# A nanobody against a DUF4936 domain-containing protein

The target, a DUF4936 domain-containing protein from Betaproteobacteria, possibly shown as a single domain: MLLNFYIYYRVAPTEAARMRAVVDAVQSALRRDTGIQGRLLRRDDDPSTWMEIYEGVTDPPRFEAALERLLAQHGFDGCLAADARRHTERFTLF

The starting nanobody, numbered sequentially rather than by an antibody scheme: QVQLQESGGGLVQAGGSLRLSCAASGSISSDNIMGWYRQAPGKQREFVAISYDGKTEYAGSVKGRFTISRDNAKNTVYLQMNSLEPEDTAVYYCNVLKGRGNYWGQGTQVTVSA

The site is mostly helical. One stretch of the target, from Thr14 to Arg32, presents small hydrophobic residues (Ala17, Ala21, Val22, Ala25) alongside the charged Arg18 and Asp24. A second runs from Ala72 through the loop residue Gly75 to Cys79. All structures and binding effects here are computed, and none has been measured.

At the outset, the binder's Tyr37, Ile50, Asn95, Leu97 and Trp104 surround target Arg18. Its Ile33 and Tyr52 cover target Ala21, while its Lys55 and Arg100 pair with target Asp24 and Asp77, respectively. Each round makes substitutions in the working design, meaning the best one so far.

## Round 1: I50G

The predicted interface for I50G is worse than that of the starting design. Ile50, in CDR2, packs against target Arg18, and with glycine there the binder cannot be placed reliably. Removing the side chain probably leaves a gap beside the arginine. Ile50 stays.

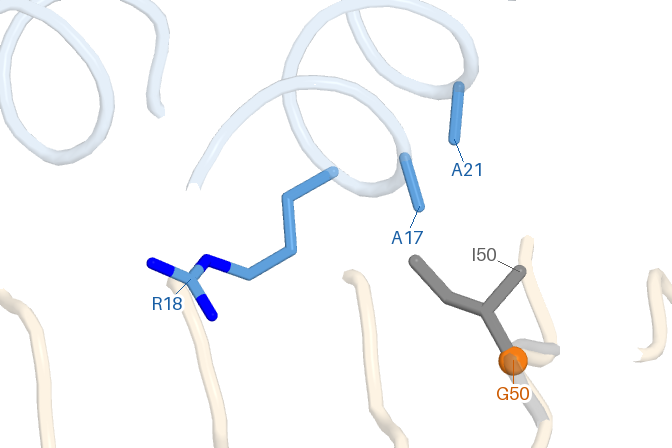
I50G, overlaid on the earlier pose, near target Ala17, Arg18 and Ala21, with the old side chain gray, the new one orange and target residues blue. Here and below, any dashes link polar atoms that lie close in one sampled model; the text follows the consensus of the predictions, so the two can differ.

## Round 2: G99A/N102D

In the G99A/N102D variant, modelled binding is stronger than in the working design. In CDR3, Gly99 only grazes target Ala72 and Gly75, whereas alanine's methyl group packs on target Gln73. Asn102 hydrogen-bonds to the backbone of target Gly78, and aspartate trades that for a salt bridge with target Arg18.

Binder Leu97 loses its packing on target Arg18 and Cys79, and Trp104 its packing on that arginine. The new contacts apparently outweigh these losses, though the credit cannot be divided. Both substitutions are carried forward.

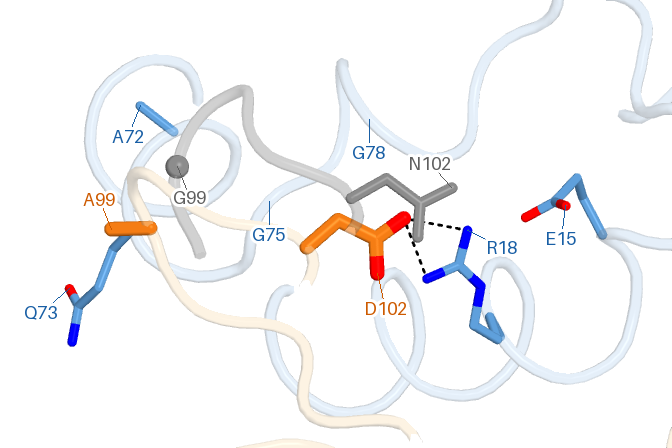
G99A/N102D with target Glu15, Arg18, Ala72, Gln73, Gly75 and Gly78.

## Round 3: D31V/N95L

Predicted binding strength for D31V/N95L is far lower than for the working design, and no dependable complex emerges. Asp31 in CDR1 now only brushes target Gln73 and His74, but Asn95 in CDR3 hydrogen-bonds to target Arg18. Leucine's side chain cannot make that bond, a plausible cost, although the valine may also contribute. Neither is kept.

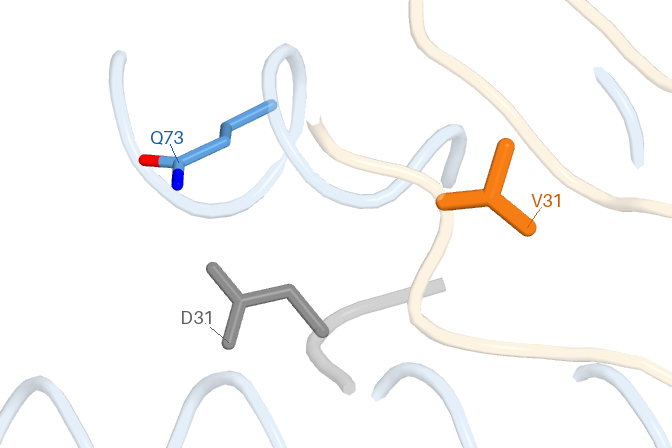
D31V, overlaid on the earlier pose, beside target Gln73.

## Round 4: D53T/E57G

Following D53T/E57G, computed affinity falls steeply, and the binder's position becomes uncertain. Both acidic residues sit in CDR2 at the rim of the interface, Asp53 just reaching target Ser28 and Glu57 just reaching target Arg20. Such light contacts do not explain the loss, which might involve loop shape. The pair is dropped.

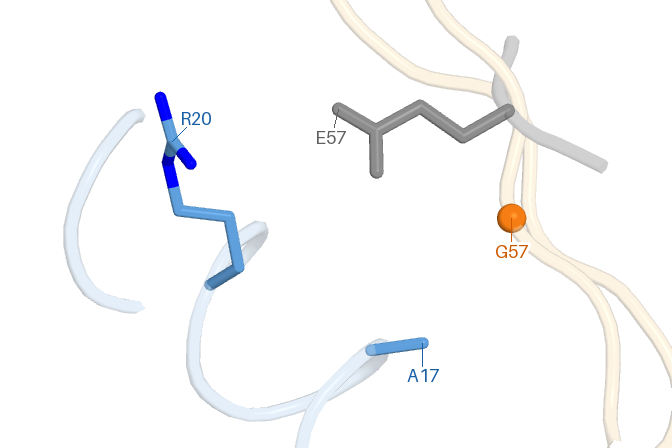
E57G near target Ala17 and Arg20.

## Round 5: K55R/L97W

The modelled interface for K55R/L97W is much worse than that of the working design, with no trustworthy docking. Lys55 in CDR2 forms a salt bridge with target Asp24, and Leu97 in CDR3 lies loosely among target Arg18, Val22, His74, Gly75 and Cys79. Arginine preserves the charge, so tryptophan's broad double ring is a reasonable suspect, though it is not tested alone. Both are discarded.

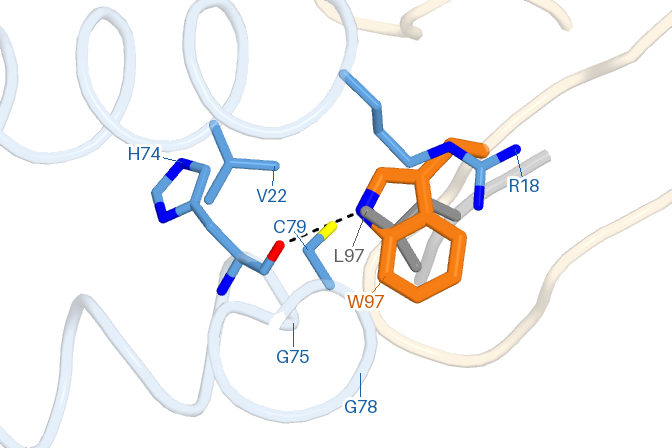
L97W among target Arg18, Val22, His74, Gly75, Gly78 and Cys79.

## Round 6: K55R/A99G

With K55R/A99G, binding is predicted to be weaker than in the working design. Arg55 keeps the salt bridge to target Asp24, but returning position 99 to glycine reduces its packing on target Gln73 to a glancing touch. Binder Leu97 regains packing on target Arg18, which seems insufficient to compensate. This fits a useful role for the alanine methyl without clearing the arginine of blame. Lys55 and Ala99 remain.

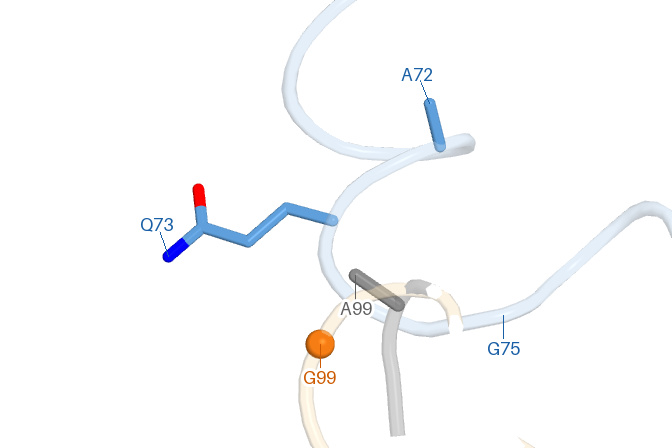
A99G with target Ala72, Gln73 and Gly75.

## Round 7: L97Y/K98G

Computed binding strength for L97Y/K98G is higher than for the working design. Where Leu97 sits loosely, tyrosine packs against target Arg18, Val22, Gly75, Gly78 and Cys79, and hydrogen-bonds to the backbone of Gly75 and Cys79. This is chemistry that suits a glycine-rich surface, where a flat ring can approach closely and a hydroxyl can reach exposed main chain.

Next door in CDR3, Lys98 only skims target Gln73 and Gly75, and glycine retains a faint contact with the latter. The contacts point to tyrosine, but the glycine may help the loop adjust. Both join the working design.

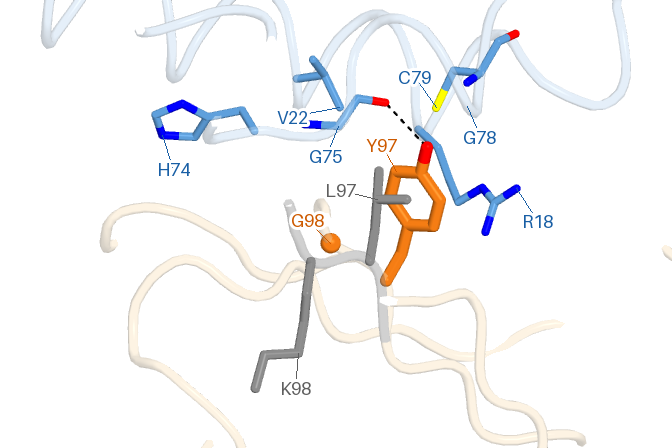
L97Y/K98G with target Arg18, Val22, His74, Gly75, Gly78 and Cys79.

## Round 8: I33L/Y97V

After I33L/Y97V, expected affinity drops sharply, and no convincing complex forms. Ile33 in CDR1 packs on target Ala21 and Val22, and leucine offers similar bulk in a different shape. Valine at 97 gives up both the ring and the hydroxyl that engage the target, probably the greater sacrifice. Neither is retained.

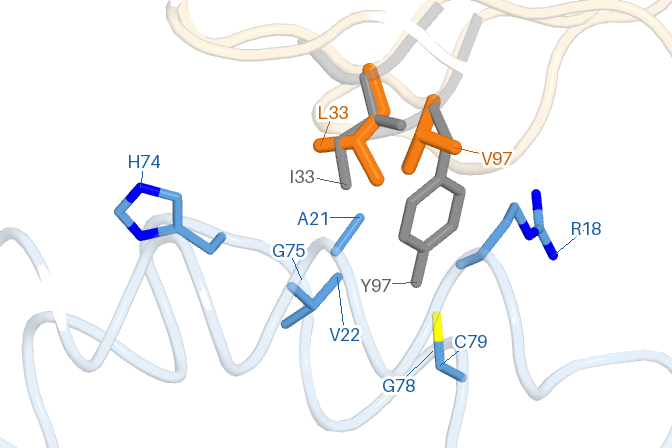
I33L/Y97V, overlaid on the earlier pose, with target Arg18, Ala21, Val22, His74, Gly75, Gly78 and Cys79.

## Round 9: Y52G/G98K

The predicted interface for Y52G/G98K is far poorer than that of the working design, leaving the binder's placement unresolved. Tyr52 in CDR2 packs on target Ala21 and Asp24 and hydrogen-bonds to the aspartate, which glycine has no side chain to do. Gly98 hardly meets target Gly75, and earlier designs accommodate lysine there, so the missing tyrosine is the likelier cause. The working design stands.

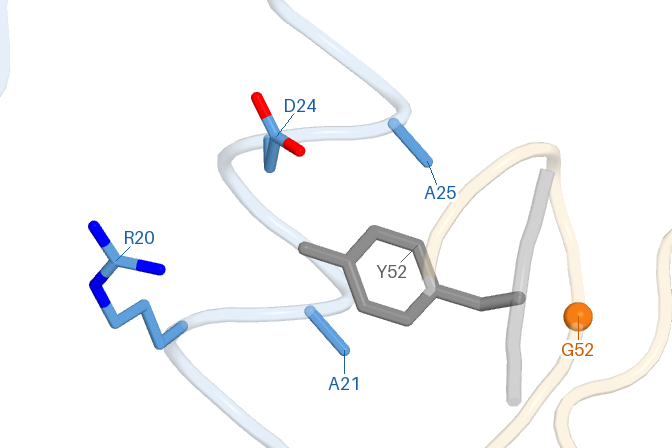
Y52G, overlaid on the earlier pose, with target Arg20, Ala21, Asp24 and Ala25.

## Round 10: N95H

In the N95H variant, modelled binding is much weaker, and the complex is ill defined. This single substitution removes the asparagine that hydrogen-bonds to target Arg18. Histidine can also accept a hydrogen bond, but its larger ring may not fit the same geometry. Taken with round 3, this suggests a need for a compact polar group, and Asn95 stays.

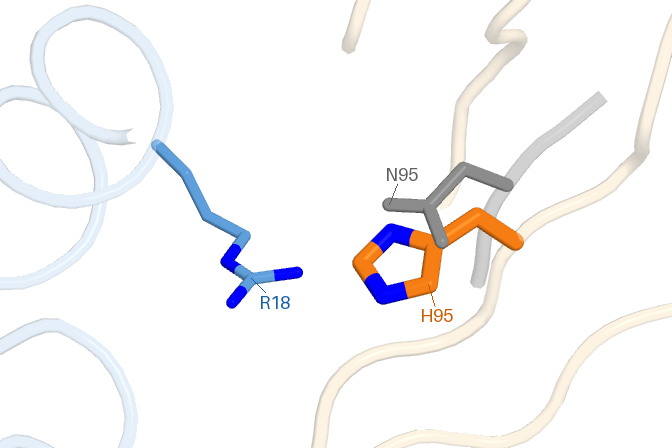
N95H beside target Arg18.

## Round 11: I50W/A99Q

Binding strength for I50W/A99Q is predicted to be far lower, with no reliable arrangement of the two proteins. In the working design Ile50 rests on target Ala17, and Ala99 on target Gln73. Both substitutions add bulk where packing already exists, so either could crowd the interface. Neither goes forward.

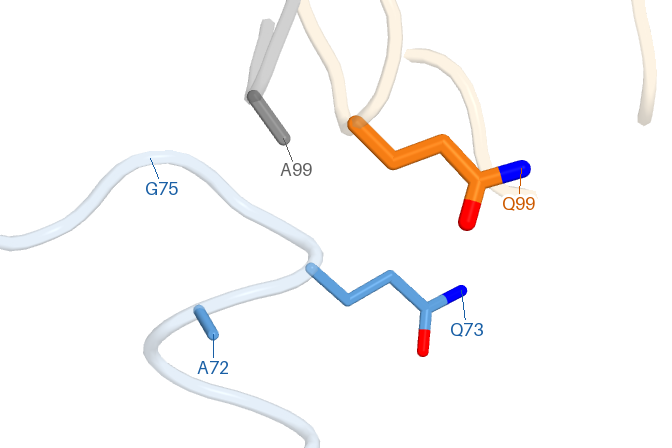
A99Q near target Ala72, Gln73 and Gly75.

## Round 12: D31E/I50S

Following D31E/I50S, computed affinity decreases greatly, and the binding mode is uncertain. Asp31 has no persistent target contact at this stage, and glutamate keeps its charge. Serine replaces the hydrophobic side chain lying against target Ala17 with a small polar one, making it the more plausible culprit, in line with round 1. Both are dropped.

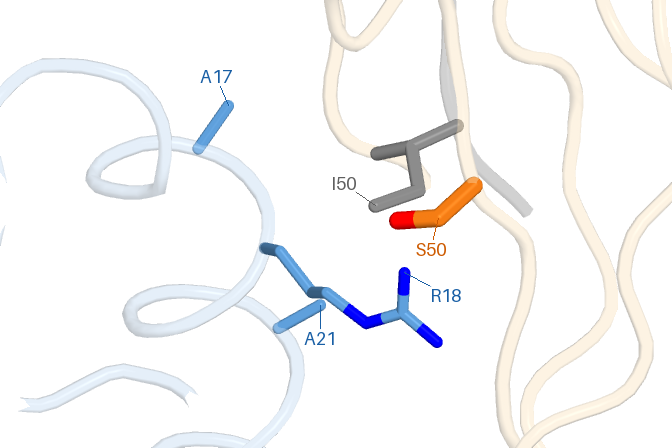
I50S with target Ala17, Arg18 and Ala21.

## Round 13: D53G

The modelled interface for D53G is far worse than that of the working design. Locally, only a faint contact with target Ser28 disappears. Further away, binder Tyr37 stops packing on target Arg18, Asn95 loses its hydrogen bond to that arginine, and Tyr97 no longer packs on target Gly78. Asp53 may help hold CDR2 in a shape that seats the whole binder, and it is retained.

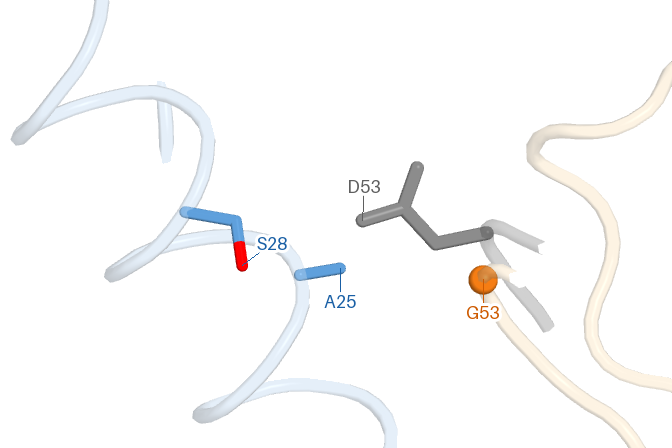
D53G near target Ala25 and Ser28.

## Round 14: I50T/D53E

With I50T/D53E, predicted binding is much weaker, and no credible docking results. Threonine is branched like isoleucine but offers target Ala17 less hydrophobic surface, while glutamate lengthens the acidic side chain near target Ser28. Both positions have proved sensitive on their own, so either could be responsible. The pair is set aside.

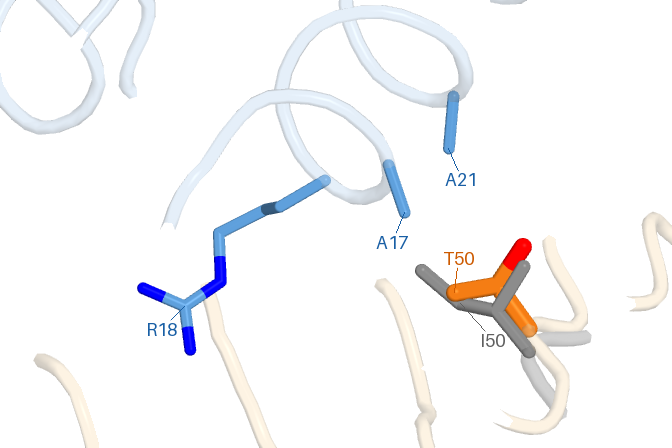
I50T with target Ala17, Arg18 and Ala21.

## Round 15: D31K/Y52E

Expected binding strength for D31K/Y52E is far below that of the working design, and the binder finds no well-defined position. Lysine reverses the charge of Asp31, which has no lasting target contact. Glutamate removes Tyr52's ring from target Ala21 and probably brings a negative charge near target Asp24, turning a hydrogen bond into repulsion. Neither is adopted.

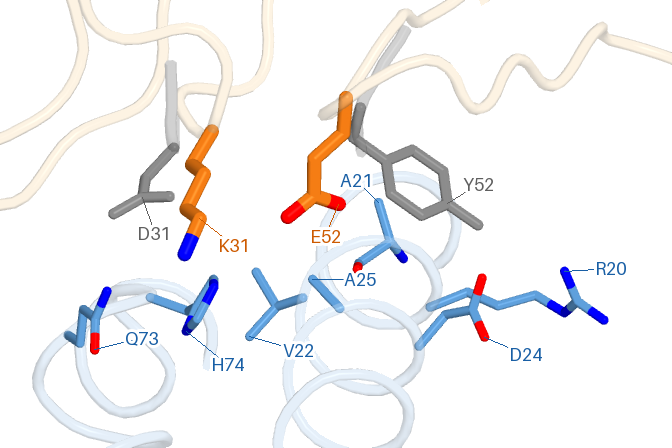
D31K/Y52E, overlaid on the earlier pose, with target Arg20, Ala21, Val22, Asp24, Ala25, Gln73 and His74.

## Round 16: I33F

After I33F, predicted affinity rises markedly over that of the working design. Phenylalanine keeps isoleucine's packing on target Ala21 and Val22 and extends it to Ala25 and His74, bridging the two stretches of the site. The small side chains on this helical face seem to leave room for a ring. Binder Tyr37 loses its packing on target Arg18, apparently an affordable cost. The gain belongs to this one substitution, which is carried forward.

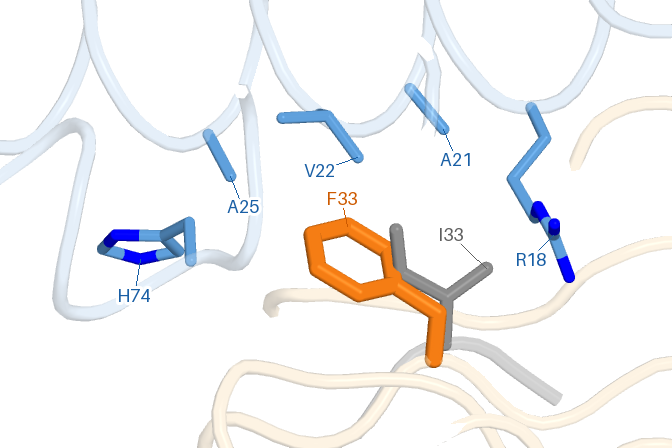
I33F with target Arg18, Ala21, Val22, Ala25 and His74.

## Round 17: K55R/Y97L

The computed interface for K55R/Y97L is much worse than that of the working design. Arg55 preserves the salt bridge to target Asp24 but lacks the hydrogen bond that Lys55 now makes to target Ser28. Leu97 packs only on target Gly75, losing tyrosine's other packing and its backbone hydrogen bonds.

Elsewhere, framework Gln44 gains packing on target Thr14, and Arg45 a salt bridge with target Glu15. These may reflect a shifted binder, and do not appear to make up the loss. Lys55 and Tyr97 stay.

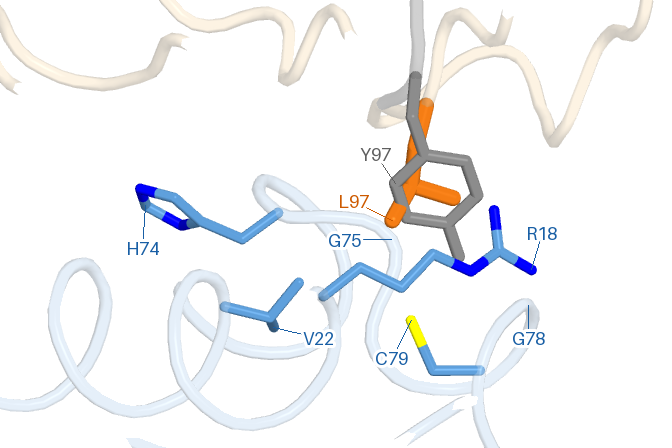
Y97L with target Arg18, Val22, His74, Gly75, Gly78 and Cys79.

## What this target wants from a binder

The best design overall, from round 16, carries I33F/L97Y/K98G/G99A/N102D: QVQLQESGGGLVQAGGSLRLSCAASGSISSDNFMGWYRQAPGKQREFVAISYDGKTEYAGSVKGRFTISRDNAKNTVYLQMNSLEPEDTAVYYCNVYGARGDYWGQGTQVTVSA

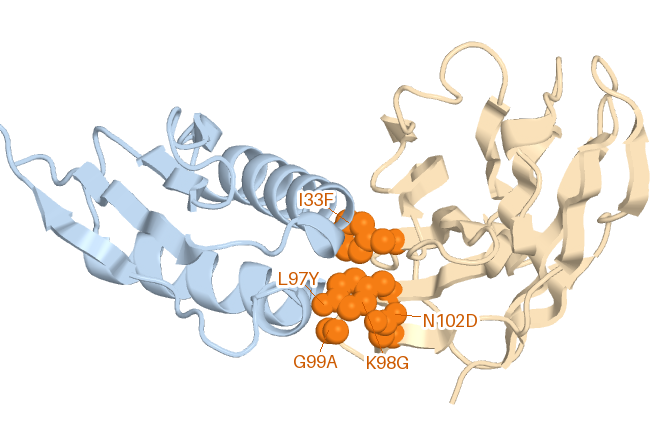
The final complex, with the target pale blue, the binder pale orange and side chains that differ from the start as orange spheres.

This design has a confidently modelled interface and is predicted to bind far better than the starting nanobody. The predictions favor aromatic side chains over the target's small residues and exposed backbone: Phe33 across Ala21, Val22, Ala25 and His74, Tyr52 against Ala21 and Asp24, and Tyr97 bonding to the main chain at Gly75 and Cys79.

Around target Arg18, they favor a compact hydrogen-bond acceptor at binder position 95, an aspartate at 102 and a medium-sized hydrophobic isoleucine at 50, with framework Phe47 on nearby target Ala17. At the edges, binder Lys55 engages target Asp24 and Ser28, while Ala99 and Asp31 meet target Gln73.

Variants with tryptophan at binder position 50 or 97, small residues at 50, aliphatic replacements for Tyr97, arginine at 55 or no ring at 52 all fare worse in the predictions, although most carry a second substitution that may share the blame. Replacing Asn95 or Asp53 is also disfavored, and Asp53 shows that a residue can matter even when it scarcely reaches the target.